Scientist: The target is a RelE/ParE family toxin from a type II toxin-antitoxin system in Myxococcota, with the sequence MFLPAHPEALFELNQAVAWHEHERPGYGALLFAEVERKVAQAARLPRSGAPLPGFEAHHDVRKYVVRRFRYLVITALVDERLRVIAVAHTSREPGYWRDRLI

The starting design is a nanobody, with the sequence EVQLQASGGGLVQPGGSLRLSCAASGITSNILIMSWYRQAPGKQREVVATILRSGITLYQDSVEGRFTISRDMAKNTVYLQMNSLKPEDTAVYFCNAIVAGSPGAEYWGQGTQVTVSS

Predicted complex (target, then binder):
């Protein structure tokens, strides 16, 4: 199974996992397992995430809460294809990833 | 010590193909993520493709449909098959691994140059 992803979303995933694993061995692996679970859920059930109103309606933007960590997986339909837009820490400005939609 | 050895770069004409390899050694625990990055002259390093421990693959938009990331779990080796190469794919390509329980967690291979020119 593969998904298109914004390059910044891939970077955010890698940096989050690396940072947490470095700070506490085993914690990056836990974060990774939760993110992977949400990516797999979104790929199988694209409408299972919580909708984010206020973004372009034709993008169907959804959020998936990464349990135990303060991260969200953000997905959207871009050109009618499901795409991973962000792996966002919740302390960041809401919607900072908006420009990744186009 | 964890070491990543990248190879397979070269000079090709537009439309050509290359296959990059990255072999990991010194691994004593699970590899969580393996990725290919690239850095073009004057640009920031960017993620090109990522393969997750589950086998899910993620691609940035500019390479989706042209590049394929794959791995051999027995050899701790990741590959990047690059087809339909364009001049804008010219960059130094780096492999990257994030390893569970390892001090430092993140490891980089040395770069391999890919040049696409007529």
């Amino acid at each position: 199974m593969f998904l298109p992803a914004h390059p910044e979303a891939l970077f955010e995933l890698n940096q989050a996992v690396a940072w947490h694993e470095h700070e506490r061995p085993g914690y990056g692996a836990l974060l990774f397992a939760e993110v992977e679970r949400k990516v797999a859920q979104a790929a199988r059930l694209p409408r299972s995430g919580a909708p984010l109103p206020g973004f372009e309606a034709h993008h169907d933007v959804r959020k998936y809460v990464v349990r135990r960590f303060r991260y969200l997986v953000i997905t959207a339909l871009v050109d009618e294809r499901l795409r991973v837009i962000a792996v966002a820490h919740t302390s960041r400005e809401p919607g900072y990833w908006r420009d990744r939609l186009i | 010590e964890v070491q990543l050895q990248a190879s397979g770069g070269g000079l090709v004409q537009p439309g050509g193909s290359l296959r990059l390899s990255c072999a990991a050694s010194g691994i004593t625990s699970n590899i969580l993520i393996m990725s290919w990055y690239r850095q073009a002259p004057g640009k920031q390093r960017e993620v090109v493709a990522t393969i997750l421990r589950s086998g899910i693959t993620l691609y940035q938009d500019s390479v989706e449909g042209r590049f394929t990331i794959s791995r051999d779990m027995a050899k701790n080796t990741v590959y990047l098959q690059m087809n339909s190469l364009k001049p804008e794919d010219t960059a130094v390509y780096f492999c990257n691994a994030i390893v569970a329980g390892s001090p430092g967690a993140e490891y980089w291979g040395q770069g391999t140059q890919v040049t696409v020119s007529s």

Numbering runs sequentially along each chain. How does the nanobody sit?

Colleague: All structures and binding effects here are computed predictions, and none is measured. The nanobody's CDR2 residues T57 and Y59 pair backbones with the target's N-terminal segment. Its CDR1, CDR2 and framework cover a helical face bearing target L10, V17 and F32, while CDR3 reaches A18, E21 and H22. This is our first template, the design that substitutions are made on and compared with.

Scientist: What about T50F/Y59V in CDR2? T50 grazes target L10 and N14, while Y59 lies against F2 and pairs backbones with L3 and A5.

Colleague: The pair is predicted to impair binding. F50 reaches target L10 and L13, but V59 loses the backbone bond to L3, and the hold on F32 and E36 loosens. Either substitution could be responsible.

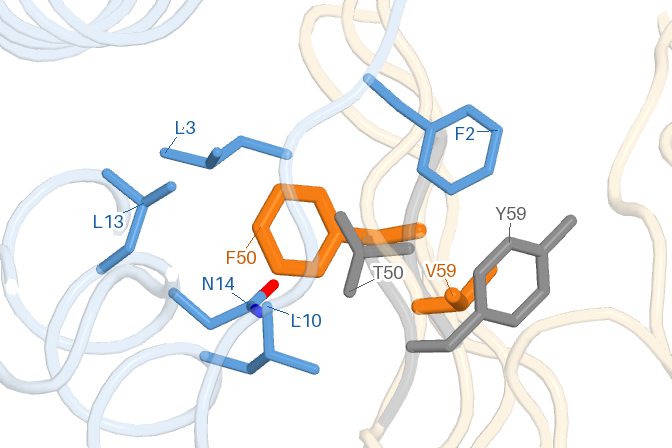
T50F/Y59V near target F2, L3, L10 and L13, with old side chains gray, new ones orange and target residues blue. The close-ups each come from a single predicted structure, whose polar contacts are dashed; the description keeps to bonds found in a majority of the models.

Scientist: Binder L58 rests against target L3 and L10. What does L58H do?

Colleague: Predicted binding is greatly impaired. Histidine touches target M1 and L10 but leaves L3, and binder L32 and R53 lose target F32. A polar ring probably suits this hydrophobic patch poorly.

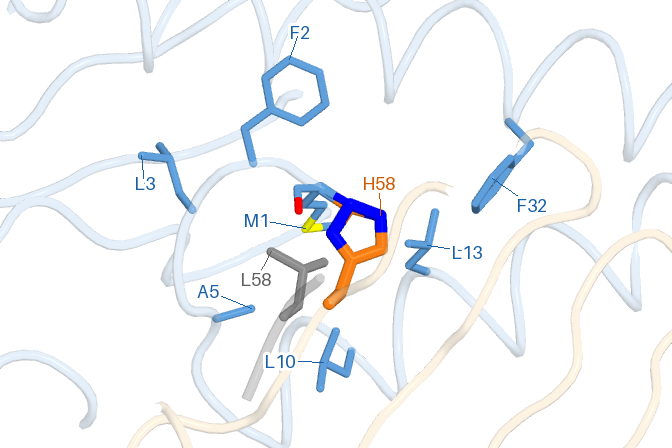
L58H with target M1, L3 and L10.

Scientist: And L52M, where the CDR2 leucine meets target F32 and E36?

Colleague: That is predicted to improve binding, so it becomes the template. Methionine touches the same residues, leaving the gain unexplained by contacts, though its flexible, unbranched chain may fit between them more comfortably.

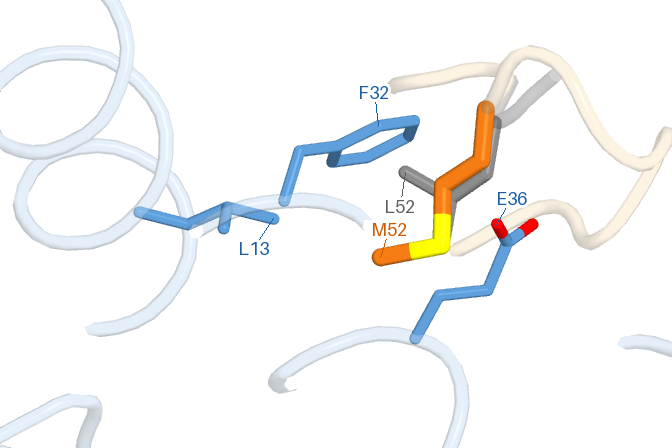
L52M with target L13, F32 and E36.

Scientist: Next is L58S, replacing the leucine that touches target L3 and L10.

Colleague: It is predicted to impair binding severely. Serine touches only target F2, and binder M52 and S54 lose contacts with E36. It is probably too small and polar to cover the patch.

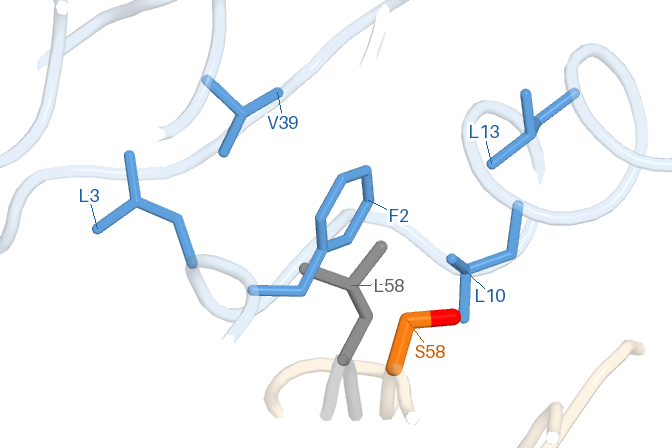
L58S with target F2, L3 and L10.

Scientist: In the template, CDR2's I56 contacts target M1 and A40. How does I56D fare?

Colleague: The prediction is greatly impaired binding. The aspartate ends up beside target E36, and binder S54 loses its backbone hydrogen bond to that glutamate. Repulsion between negative charges likely compounds the loss of hydrophobic contact.

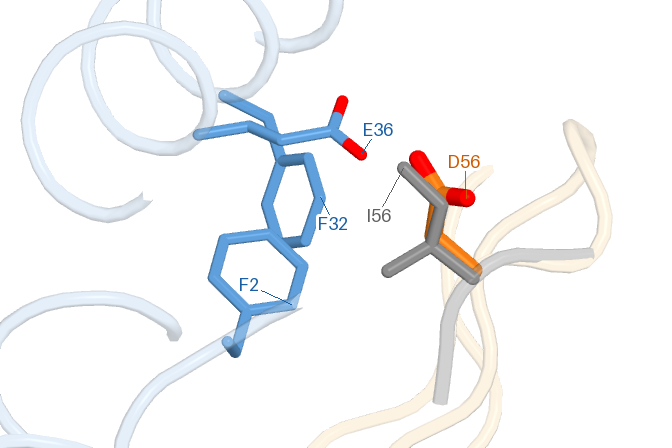
I56D near target F2, F32 and E36, with the old binder overlaid on the new pose.

Scientist: What about R53Q/L58Y? CDR2's R53 brushes target F32 and E36, and L58 sits on L3 and L10.

Colleague: Together they are predicted to impair binding. The pose shifts, and Q53 has no lasting contact. Y58 meets target L10 and F32 and hydrogen-bonds to N14, but leaves L3. The new contacts apparently fail to repay the displacement, though neither substitution is isolated.

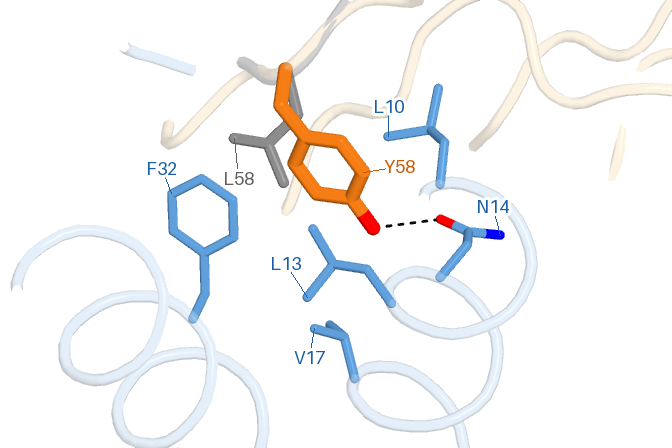
L58Y near target L10, N14 and F32, with the old binder overlaid on the new pose.

Scientist: Then M52F/L58W, putting aromatics where methionine meets target F32 and E36 and leucine meets L3 and L10?

Colleague: Expect this design to impair binding sharply. W58 reaches target A5, L10, L13, V39 and V84, and F52 touches L13 and F32. Yet those positions give up L3 and E36 respectively, and binder I33 loses F32. The combined bulk may disturb the surrounding fit.

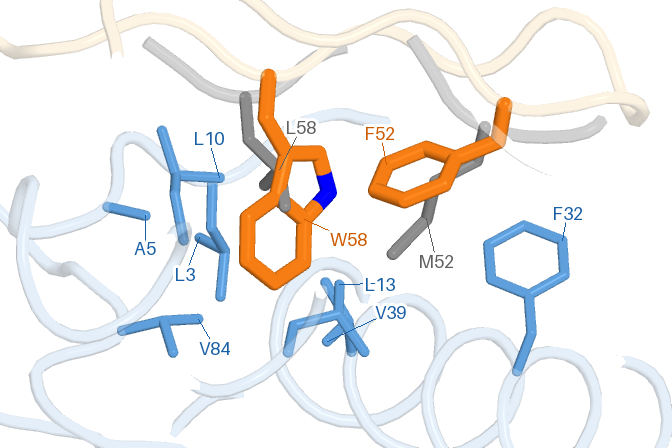
M52F/L58W with target L3, L10, L13, F32, V39 and V84.

Scientist: Consider T28N/Y59F. CDR1's T28 has no lasting target contact, while Y59 touches F2 and pairs backbones with L3 and A5.

Colleague: Binding is predicted to improve, and both substitutions join L52M in the template. F59 preserves the backbone bonds and nestles against target F2, L3 and P4, while N28 stays off the interface. Dropping the hydroxyl may suit this nonpolar stretch, but the two contributions cannot be separated.

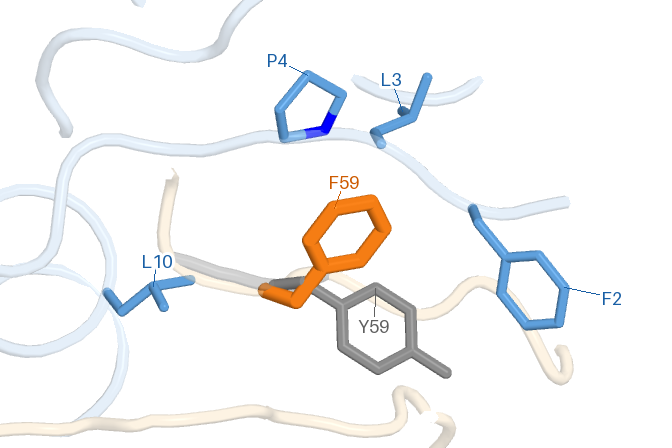
Y59F with target F2, L3, P4 and L10.

Scientist: In CDR3, P103 makes no persistent contact with the target. What happens with P103L?

Colleague: It is predicted to impair binding greatly. Leucine only skims target H22 and P25, so contacts explain little. Proline restricts the backbone and may hold this loop in a useful shape.

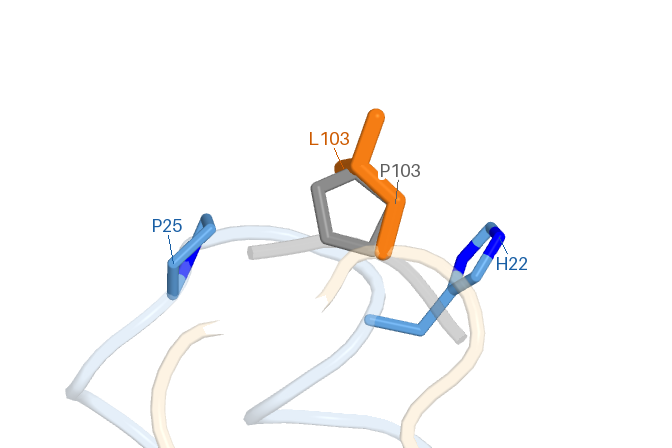
P103L with target H22 and P25.

Scientist: CDR1's I33 lies against target V17 and F32. And I33L?

Colleague: Predicted binding is essentially unchanged, so the template keeps isoleucine. Leucine touches the same residues, while a hydrogen bond to target N14 passes from binder Y37 to T50. Similar size and hydrophobicity probably make it an adequate substitute.

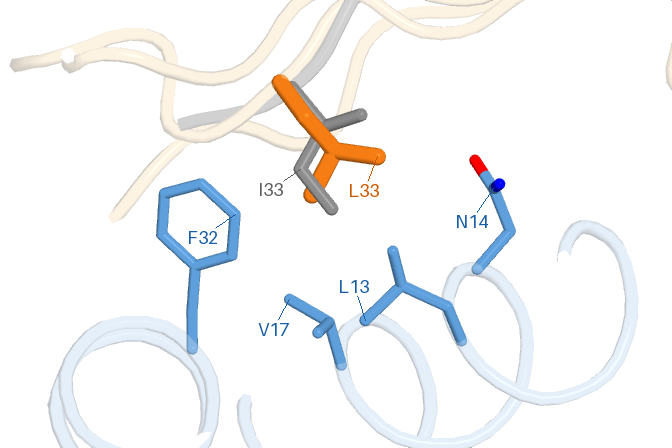
I33L with target N14, V17 and F32.

Scientist: What about S102E, at a CDR3 serine with no regular target partner?

Colleague: That leaves predicted binding about the same and is not carried forward. Glutamate finds no partner either, so it probably faces solvent.

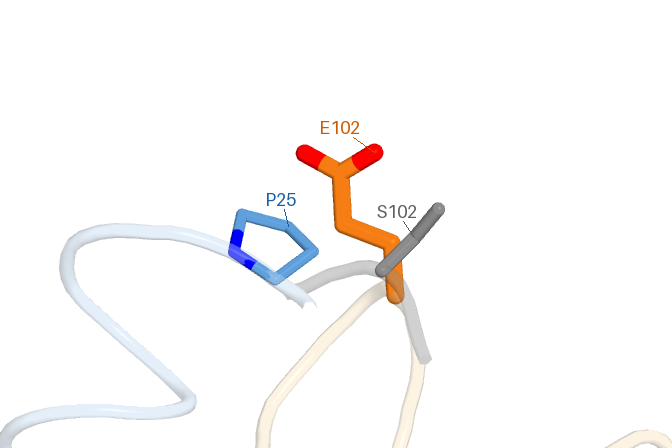
S102E with target P25.

Scientist: Suppose we combine S102E/P103L, where neither original residue holds a target contact.

Colleague: The combination is predicted to impair binding, though less than P103L alone. E102 grazes target E21, L103 grazes H22, and binder A105 loses E21. The single substitutions point to losing proline as the cause, but the contacts do not explain the milder penalty.

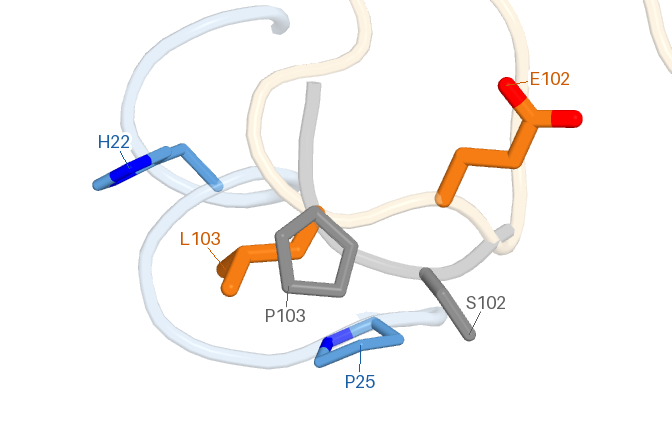
S102E/P103L with target H22 and P25.

Scientist: And I33L/P103L, changing the isoleucine on target V17 and F32 along with the noncontacting proline?

Colleague: Here binding is predicted to be badly impaired. L33 retains its partners and L103 has none, while binder L32 and R53 lose target F32. Since I33L alone is neutral, P103L is the likely cause.

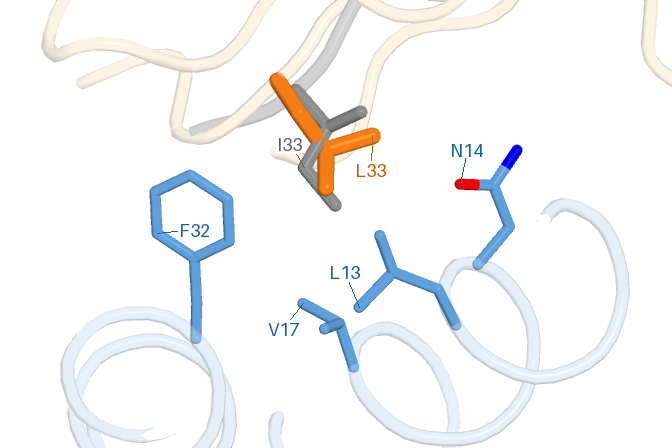
I33L with target N14, V17 and F32.

Scientist: CDR3's G101 hydrogen-bonds through its backbone to target E21, whereas P103 stays clear. What of G101S/P103L?

Colleague: The predictions show greatly impaired binding. S101 loses that bond and only brushes E21, L103 remains clear, and binder E106 leaves target A18. Glycine may permit a backbone shape that serine resists, but P103L alone already carries a large penalty.

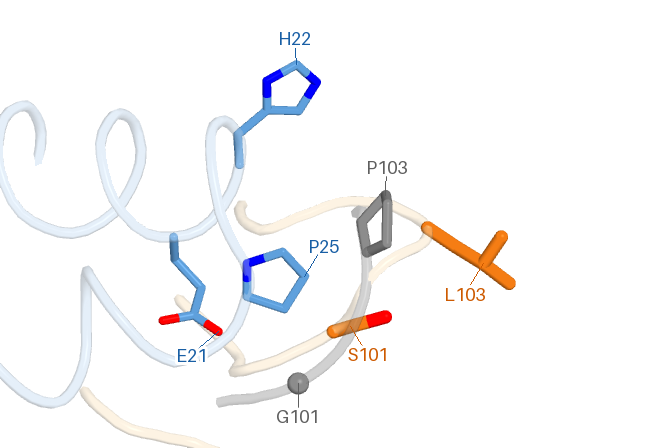
G101S/P103L with target E21, H22 and P25.

Scientist: How about L58F, for the leucine against target L3 and L10?

Colleague: Phenylalanine is predicted to impair binding, though less than histidine or serine. It keeps target L3 and L10 and adds A5 and V39, but binder L32 loses F32 and S54 loses its backbone bond to E36. The site seems to need both hydrophobicity and leucine's size and shape.

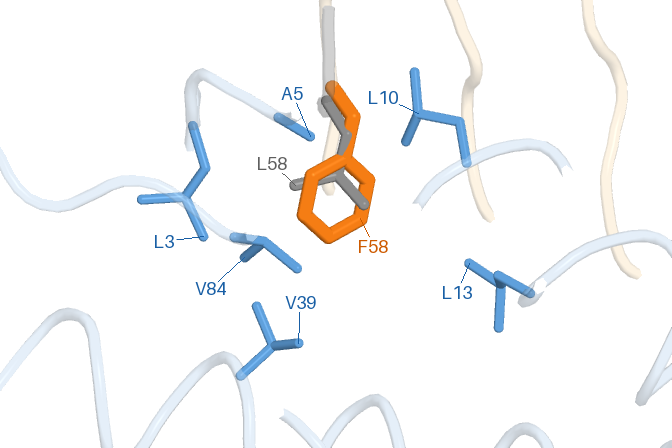
L58F with target L3, A5, L10 and V39.

Scientist: At the base of CDR3, N96 lightly touches target N14. What does N96S do?

Colleague: It makes little difference to predicted binding, and the template stays. Serine loses that touch, while binder I33 gains target L13. The asparagine's contact seems dispensable.

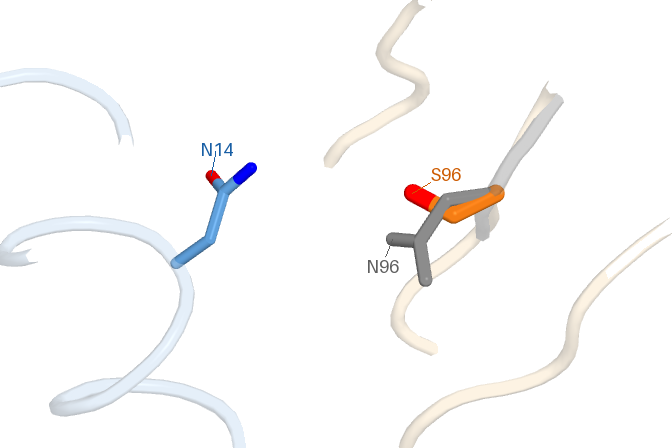
N96S with target N14.

Scientist: Take I33P/P103F. Again, I33 meets target V17 and F32, and P103 has no stable partner.

Colleague: This design is predicted to impair binding heavily. P33 keeps both contacts and F103 reaches target P25, while binder R53 loses F32. Adding proline to one loop and removing it from another could distort either, so the blame is uncertain.

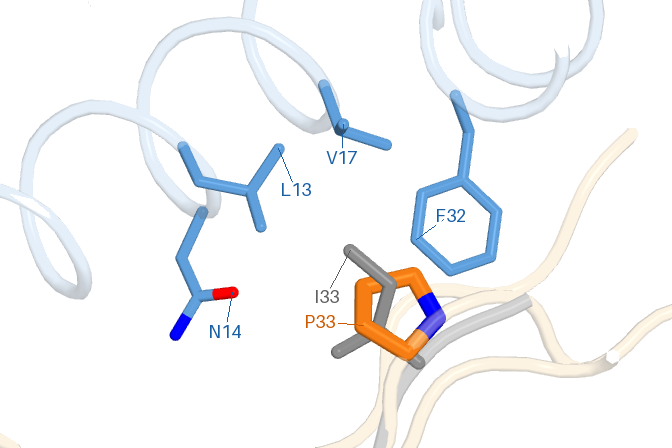
I33P with target N14, V17 and F32.

Scientist: And I33Y alone, at that same spot against target V17 and F32?

Colleague: Binding is greatly impaired in the prediction. Tyrosine retains those contacts and hydrogen-bonds to the backbone and side chain of target N14. However, binder L32 and R53 lose F32, and I98 loses V17. The larger ring probably crowds its neighbors, which leucine need not do.

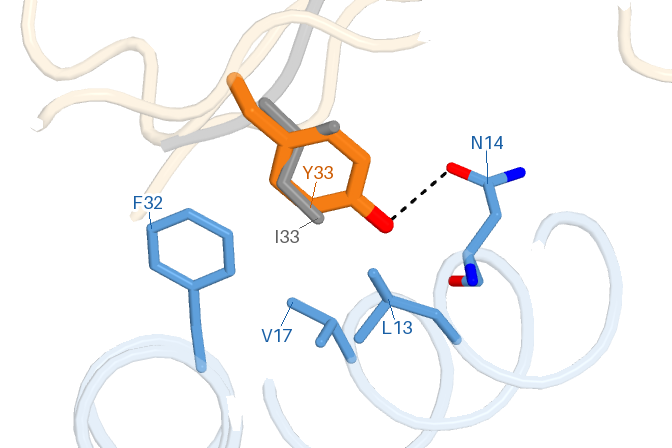
I33Y with target N14, V17 and F32.

Scientist: CDR3's I98 sits against target N14, V17 and A18. What about I98F?

Colleague: It is predicted to impair binding substantially. Phenylalanine keeps V17 and A18 but leaves N14, and binder S35 and Y37 lose their hydrogen bonds to N14. The ring may push the target helix away from those partners.

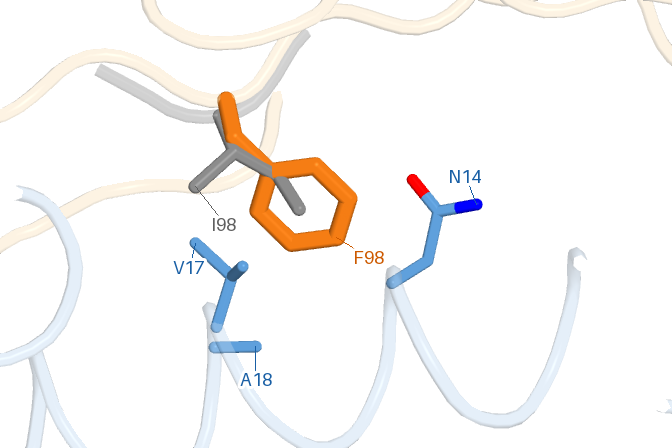
I98F with target N14, V17 and A18.

Scientist: Which design comes out best overall?

Colleague: T28N/L52M/Y59F, which has a confidently modelled interface and is predicted to improve binding greatly over the start. Its sequence is EVQLQASGGGLVQPGGSLRLSCAASGINSNILIMSWYRQAPGKQREVVATIMRSGITLFQDSVEGRFTISRDMAKNTVYLQMNSLKPEDTAVYFCNAIVAGSPGAEYWGQGTQVTVSS

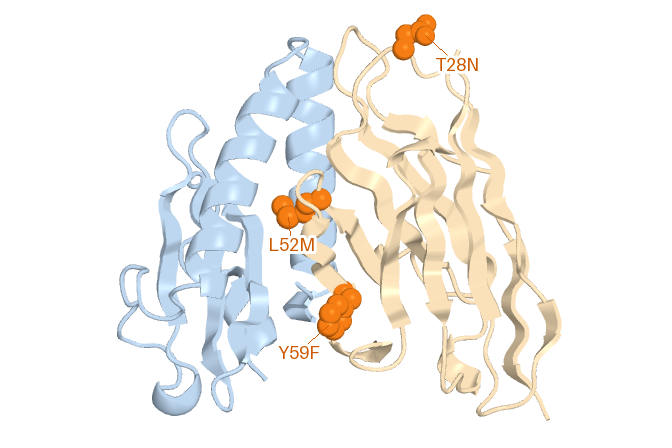
The final complex, with the target pale blue, the binder pale orange and side chains that differ from the start as orange spheres.

Scientist: So what does this target want from a binder?

Colleague: The predictions favor closely fitting hydrophobic side chains: leucine at binder position 58 against target L3 and L10, methionine at 52 against F32 and E36, isoleucine or leucine at 33 against V17 and F32, and isoleucine at 56 and 98. Phenylalanine appears to suit 59, although it arrives together with N28.

They also favor preserving the backbone pairing through binder 57 and 59, the hydrogen bonds to target N14, E21 and E36, and proline at binder 103 despite its lack of contact. The salt bridges from binder D61 and E64 to target R83 and R81 persist in the final design, but their importance is untested.

They argue against negative charge at binder 56, polar residues at 58, and aromatic rings at 33, 58 or 98. On this surface, a larger side chain's new contacts often come at the expense of its neighbors' contacts.